# Design review of an antibody Fv against glycine cleavage system H protein

The binder covered a surface of glycine cleavage system H protein formed by several strands, their connecting loops and two neighboring helices. All structures and outcomes here came from computational prediction, and none was measured.

Target sequence: MEVKGYTFPDDLYYDKNHFWARVEGDTVVMGTTDLTQKMAGEITFVDVPEEDDEVNQGKPFGSIESGKWVGRVYAVVSGEVIEGNEDLEDEPELINEDCYGKGWICKIKPEELEEELGNLLKGDDYLAWVEEEIAKNEPK

Starting design: VH: QVQLVQSGAEVKKPGASVKVSCKASGYTFTDYHIHWVRQAPGQGLEWMGYILIRIGHTKYNEKFKGKATMTSDTSASTAYMELSSLRSDDTAVYYCARSDYNDEYLVYWGQGTTVTVSS VL: DIVMTQSPSTLSASVGDRVTITCKASQSFFITVAWYQQKPGKAPKLLISDVTTLQSGVPSRFSGSGSGTEFTLTISSLQPDDFATYFCQQVGYVPFTFGQGTKLEIK

Modelled complex:
């Protein structure tokens, strides 16, 4: 899927904080989107989430920085962090290179997966929302 | 109960250095960022940067790179900002402030440290 | 740098007035906005975070709003304690720029 030059895979769920979720068996993998990595520029630092951290859907639990931007990492689902991407400690620019693959941020064991997926956007619903968000912030 | 107590006022000559301290209490010092904000006389607020205490990670306003150095001493629950090669236009009140747990809003502020640079 | 253009620079008002202070960001994508109050000789005090979130202990006559690149602080019925200088701040892009301030004076 493509909107205004940004790519959003159609097999992912997305939240309104610009994070994606991929359901892989009984875990959820998350990261940030093509929109975020292009707008932020080169990512220089990620506070990689640690195993055993408890997270809540829509609440911040980490940070992500470029030279010009400081953002928060928001949980896409509630649960326990079971793995952080340690490669981002040395190579945070993997987010720019492959934000939907090698640039994954953490894996969560969800508490209420089916219910909380209903709070996320997917497919055309996400495209409509993100296109409107991009248009709201364009200079006139 | 969160408190940030800064060191006292300083009068310096051009070319000198100054190190401002910010002692924190009432919370777990290593869990938060400490920001530095300056206010020149009769002027607005200017964000200088922050330090993530847990790992010593810093982010600077480019304007102050090379001028300001932010550090911390976790055993003393104290953040520091050193200003080098002082000039008269470095005369200002310097504040330390702590963001809230999960964001960069400046909820708790120190009382400010006046630095005066005069010949 | 994101420029935060605050208006008016000075506002004269009477107790009981509704006042509005506006802050315009040069860009608003991936930022949020906070509002601070500062009285002479004192550190700033956070009033509003995340555009609309009222801080604990701040009177409910204060409110924040935002649409596109414009953000507004409103005091619904001005009280004597509200005469101060007000600053907006964007958070997101480094440096976390403040507006130039609005001095709210008694008429």
């Amino acid at each position: 899927m493509e909107v205004k030059g940004y790519t959003f895979p159609d097999d992912l769920y997305y939240d309104k904080n610009h994070f994606w979720a991929r359901v892989e068996g009984d875990t959820v993998v998350m990261g940030t989107t093509d929109l975020t990595q292009k707008m932020a520029g080169e990512i220089t630092f990620v506070d990689v989430p640690e195993e055993d951290d408890e997270v809540n859907q829509g609440k911040p639990f980490g940070s992500i920085e470029s030279g010009k931007w400081v953002g928060r990492v928001y949980a896409v689902v509630s649960g326990e962090v079971i793995e952080g991407n340690e490669d981002l400690e040395d190579e945070p620019e993997l987010i720019n290179e492959d934000c939907y693959g090698k640039g994954w941020i953490c894996k969560i064991k969800p508490e209420e997966l089916e219910e909380e997926l209903g709070n996320l956007l997917k497919g055309d619903d996400y495209l409509a929302w993100v296109e409107e968000e991009i248009a709201k912030n364009e200079p006139k | 109960q969160v408190q940030l107590v800064q060191s006292g006022a300083e009068v310096k000559k051009p070319g000198a250095s100054v190190k401002v301290s910010c002692k924190a209490s009432g919370y777990t010092f290593t869990d938060y960022h400490i920001h530095w904000v300056r206010q020149a006389p009769g002027q607005g607020l200017e964000w200088m940067g922050y330090i993530l205490i847990r790992i010593g990670h810093t982010k600077y306003n480019e304007k102050f790179k090379g001028k300001a150095t932010m550090t911390s001493d976790t055993s003393a629950s104290t953040a520091y900002m050193e200003l080098s090669s002082l000039r008269s236009d470095d005369t200002a009140v310097y504040y330390c402030a702590r963001s809230d747990y999960n964001d960069e809003y400046l909820v708790y502020w120190g009382q400010g440290t006046t630095v005066t640079v005069s010949s | 740098d994101i420029v935060m253009t605050q208006s008016p620079s000075t506002l004269s008002a009477s107790v009981g007035d509704r006042v509005t202070i506006t802050c315009k960001a040069s860009q608003s994508f991936f930022i949020t906005v906070a509002w601070y109050q500062q009285k002479p000789g004192k550190a700033p005090k956070l009033l509003i975070s995340d555009v609309t979130t009222l801080q604990s202990g701040v009177p409910s006559r204060f409110s924040g709003s935002g649409s596109g690149t414009e953000f507004t602080l409103t005091i619904s019925s001005l009280q004597p304690d509200d005469f101060a200088t007000y600053f907006c701040q964007q958070v997101g892009y480094v440096p976390f720029t403040f507006g130039q301030g609005t001095k709210l004076e008694i008429k």

Binder residues carry H: or L: for the heavy or light chain and are numbered sequentially along each; target residues have no prefix. At the start, CDR-H2 met Phe45, Asp47 and Glu65, while CDR-H3 reached Pro60 and Arg72. CDR-L3 paired its backbone with Lys68 and Val70, and CDR-L1 lay against Trp69 and the helices bearing Leu35, Met39 and Asn137. Each variant was made from, and compared with, the best design so far, called the parent.

1. H:Ile55 to Trp, H:His57 to Tyr and L:Phe30 to Thr gave a prediction that was, in a word, worse. Both heavy-chain positions kept their partners, but L:Thr30 only hydrogen-bonded to Trp69, whereas the phenyl ring had nestled among His18, Leu35, Thr36, Met39 and Trp69. Emptying that pocket was a plausible cause, though the substitutions were not separated and H:Arg54 also lost its salt bridge to Asp47.

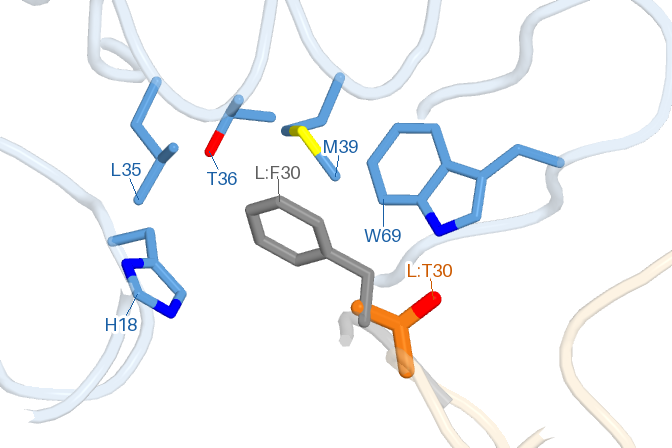
L:Phe30 to Thr is shown with the old side chain gray, the new one orange, and target residues His18, Leu35, Thr36, Met39 and Trp69 blue. Throughout, dashed lines are the polar contacts of just the one model drawn; the text follows the consensus of the predictions, so the two can differ.

2. With L:Ser28 to Gly, the binder was predicted to hold the target about as firmly. The serine had hydrogen-bonded to Asn137, which glycine only grazed, suggesting that this bond contributed little. The parent was kept.

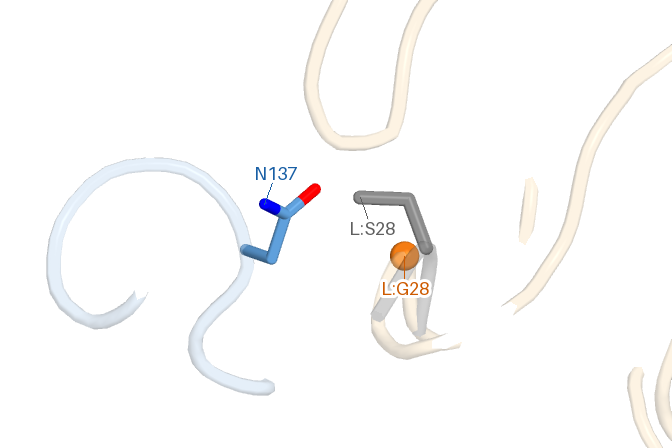
L:Ser28 to Gly is shown beside target Asn137.

3. H:Asp103 to Asn and L:Phe30 to Met came next, and predicted affinity was maintained. H:103 hardly reached Arg72 in either form. Methionine gave up His18 and Leu35 but still lay against Thr36, Met39 and Trp69, so a long, flexible hydrophobic side chain seemed an adequate stand-in for the ring. Neither substitution was retained.

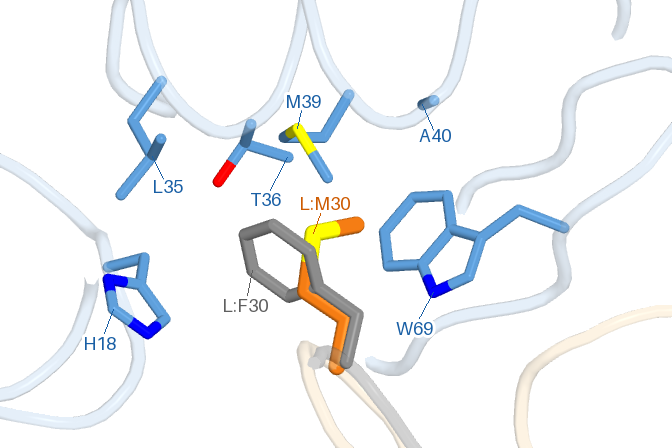
L:Phe30 to Met is shown among target His18, Leu35, Thr36, Met39 and Trp69.

4. The variant with H:Asp103 to Tyr and L:Gly92 to Ile was expected to bind about as tightly as the parent, which stayed. H:Tyr103 remained at the fringe of Arg72. L:Ile92 preserved the hydrogen bond to Val70, which joined backbone to backbone and so apparently tolerated an added side chain.

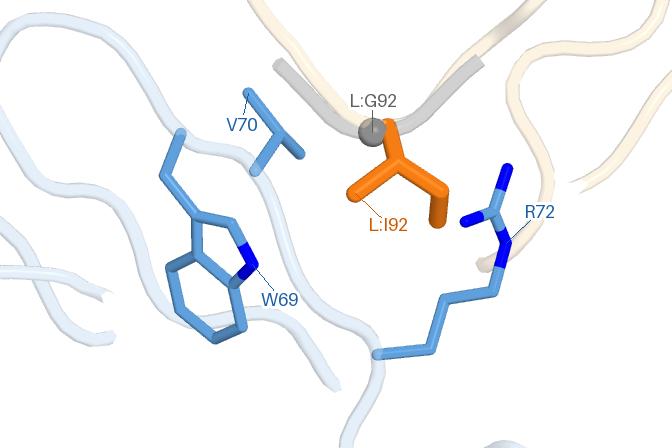
L:Gly92 to Ile is shown near target Trp69, Val70 and Arg72.

5. For L:Phe96 to Thr, the one-word prediction was neutral. The ring had rested on Val70, while threonine found no lasting partner. L:Val94 picked up contacts with Trp69 and Val70, which may have compensated. The parent was unchanged.

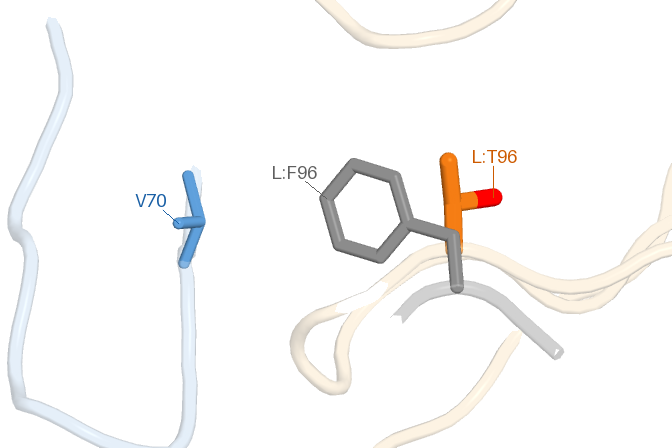
L:Phe96 to Thr is shown beside target Val70.

6. With H:Glu104 to Phe and H:Tyr105 to Phe, the modelled binder held the target far more firmly and became the parent. H:Glu104 had formed a salt bridge with Arg72; its replacement pressed against both Val70 and Arg72. H:105, previously without a stable contact, also settled on Arg72, and L:Asp50 took over the salt bridge. Arginine offers a flat face and an aliphatic stem to aromatic rings, so the pair probably added burial while the charge stayed paired. Neither substitution was tested alone.

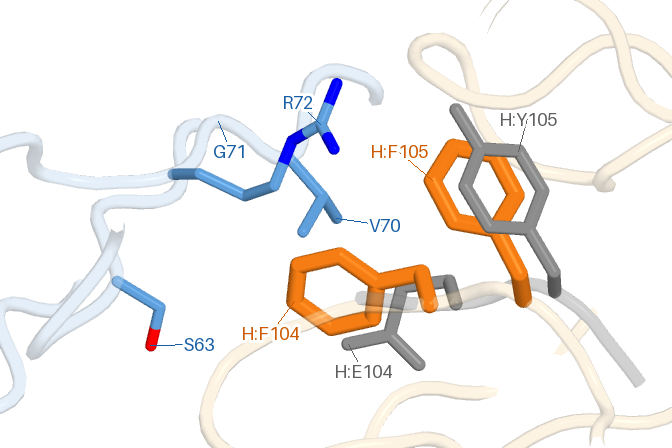
H:Glu104 to Phe and H:Tyr105 to Phe are shown with target Ser63, Val70, Gly71 and Arg72.

7. H:Leu52 to Arg, H:His57 to Tyr and H:Phe104 to Ile were combined, and computed affinity held steady. Where leucine had skimmed Phe45 and Asp47, H:Arg52 lay on Phe45, hydrogen-bonded to Ser63 and paired with Glu65. However, H:Tyr57 lost the histidine's hold on Phe45 and Glu65, and H:Ile104 kept Arg72 but not Val70. Gains and losses may have cancelled, and none of the substitutions went forward.

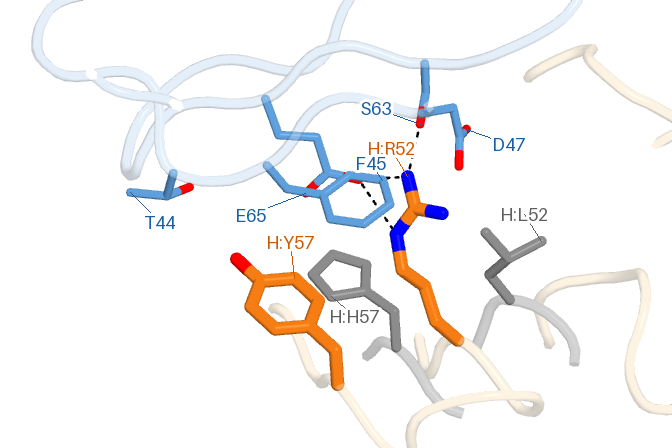
H:Leu52 to Arg and H:His57 to Tyr are shown with target Thr44, Phe45, Asp47, Ser63 and Glu65.

8. The variant with H:Asn102 to Arg and L:Phe30 to Tyr was expected to bind much as the parent did, and was set aside. The arginine traded contacts with Pro60 and Gly62, and a hydrogen bond to the Phe61 backbone, for a salt bridge to Asp47. The tyrosine gained a hydrogen bond to Thr36 but lost touch with Leu35. Either effect could have masked the other.

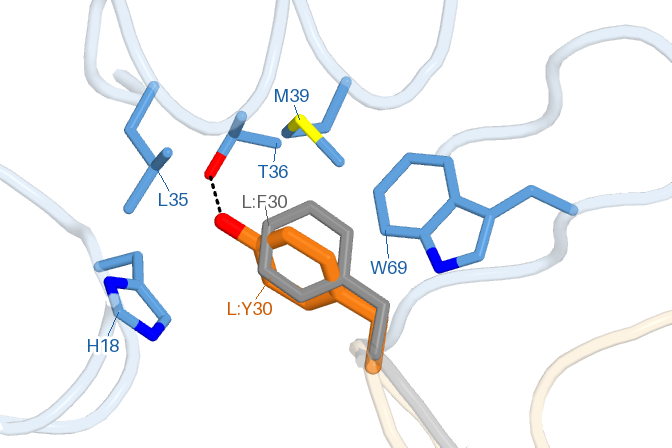
L:Phe30 to Tyr is shown among target His18, Leu35, Thr36, Met39 and Trp69.

9. L:Val94 to Asp was, in a word, neutral for predicted binding, and was not kept. Both residues leaned on Lys68 and shared a backbone hydrogen bond with it. The new carboxylate formed no salt bridge with the lysine, suggesting that the backbone mattered more here than charge.

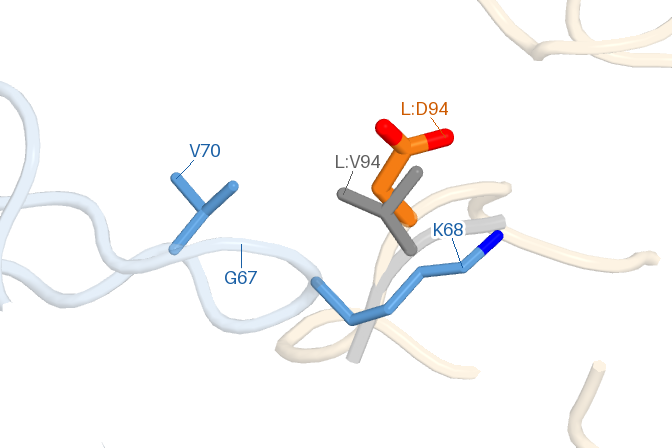
L:Val94 to Asp is shown near target Gly67, Lys68 and Val70.

10. With L:Tyr93 to Trp, the binder was predicted to hold the target more firmly, and it became the parent. The tyrosine had rested on Trp69, whereas tryptophan spanned both Lys68 and Trp69, and neighboring L:Val94 now reached Trp69 too. The broader indole probably covered this target loop more completely.

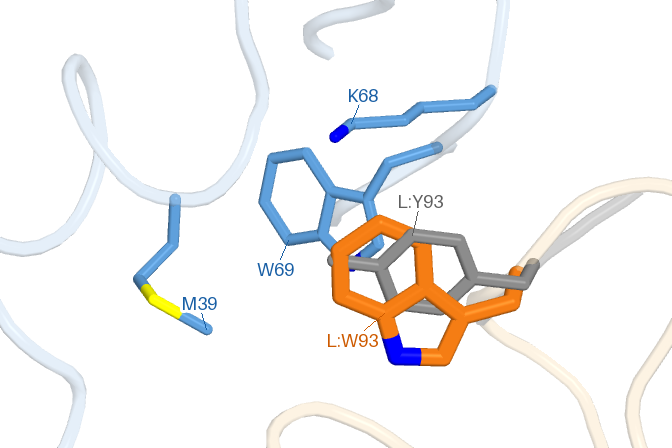
L:Tyr93 to Trp is shown with target Met39, Lys68 and Trp69.

11. H:Asp100 to Lys followed, and predicted affinity was maintained. Neither side chain engaged the target consistently, which may explain why reversing the charge made so little difference. The parent stayed.

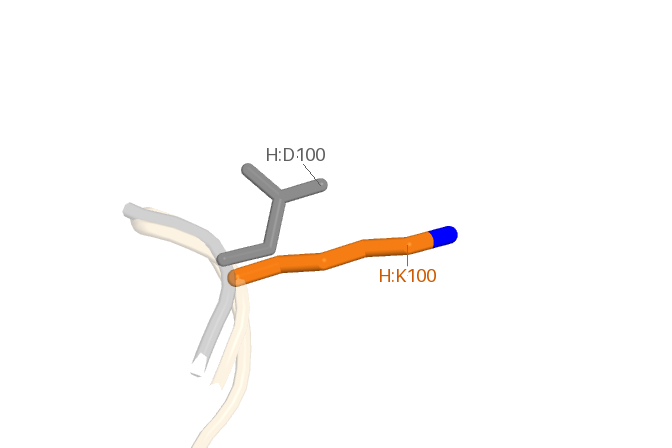
H:Asp100 to Lys is shown with no target residue close enough to draw.

12. The variant with H:Asp100 to Lys, H:Val107 to Asp and L:Phe30 to Tyr was expected to bind more tightly than the parent, and replaced it. L:Tyr30 kept all the phenylalanine's contacts and added hydrogen bonds to the side chain and backbone of Thr36. Neither heavy-chain position had a stable target contact before or after. The hydroxyl offered the most visible explanation, but tyrosine had brought no net gain in variant 8, and an indirect effect of the heavy-chain pair on CDR-H3 remained possible.

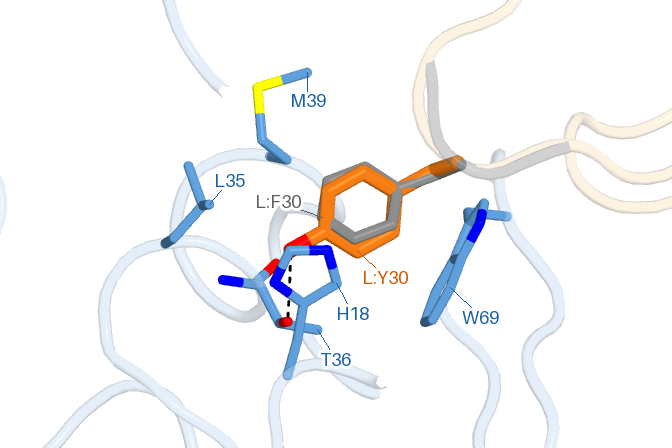
L:Phe30 to Tyr is shown with target His18, Leu35, Thr36, Met39 and Trp69.

13. For L:Thr32 to Glu, the prediction came down to one word: neutral. Threonine had only brushed Arg72, and glutamate formed a salt bridge with it. Since L:Asp50 already paired with that arginine, another acid may have barely repaid the cost of shedding water. It was not carried forward.

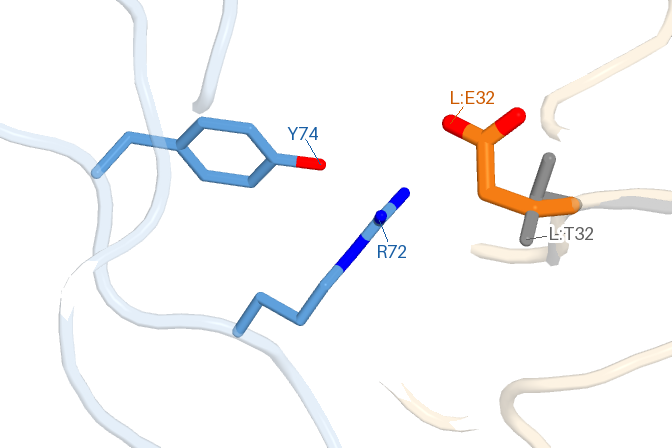
L:Thr32 to Glu is shown near target Arg72 and Tyr74.

14. With H:Phe104 to Leu and L:Tyr30 to Ile, the modelled binder held the target less firmly, and the parent stood. H:Leu104 retained Val70 but lost Ser63 and Arg72. L:Ile30 still touched His18 and Trp69 but gave up Leu35, Thr36, Met39 and the tyrosine's hydrogen bonds. Both smaller side chains covered less surface, and either could have caused the decline.

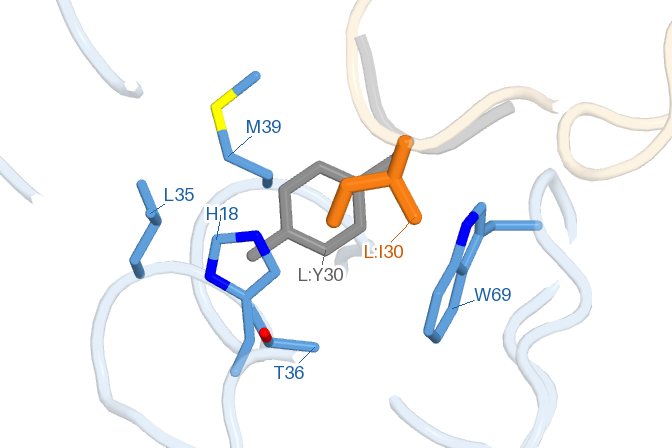
L:Tyr30 to Ile is shown among target His18, Leu35, Thr36, Met39 and Trp69.

The best design was variant 12, predicted to bind far better than the start, with a confidently modelled interface. It carried H:Lys100, H:Phe104, H:Phe105, H:Asp107, L:Tyr30 and L:Trp93.

Final design: VH: QVQLVQSGAEVKKPGASVKVSCKASGYTFTDYHIHWVRQAPGQGLEWMGYILIRIGHTKYNEKFKGKATMTSDTSASTAYMELSSLRSDDTAVYYCARSKYNDFFLDYWGQGTTVTVSS VL: DIVMTQSPSTLSASVGDRVTITCKASQSFYITVAWYQQKPGKAPKLLISDVTTLQSGVPSRFSGSGSGTEFTLTISSLQPDDFATYFCQQVGWVPFTFGQGTKLEIK

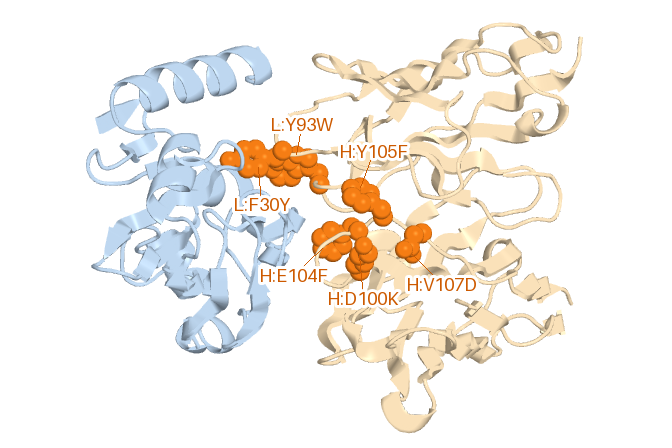
The whole final complex is shown with the target pale blue, the binder pale orange and the side chains that differ from the start as orange spheres.

The predictions favored aromatic coverage of three target patches. Around Val70 and Arg72, they preferred phenylalanines at H:104 and H:105, with L:Asp50 supplying the countercharge. Over Lys68 and Trp69, they preferred tryptophan at L:93, the only gain traced to a single substitution. In the pocket lined by Thr36, Met39 and Trp69, the best design placed tyrosine at L:30, though phenylalanine and methionine also appeared to fit. Backbone hydrogen bonds from L:92 and L:94, and CDR-H2 contacts with Phe45, Asp47 and Glu65, completed the interface.

The main thing to avoid appeared to be a short, beta-branched residue at L:30, which featured in both variants predicted to bind more weakly, although always alongside other substitutions. Variants that introduced charged side chains to pair with Asp47, Glu65 or Arg72 brought no net predicted gain.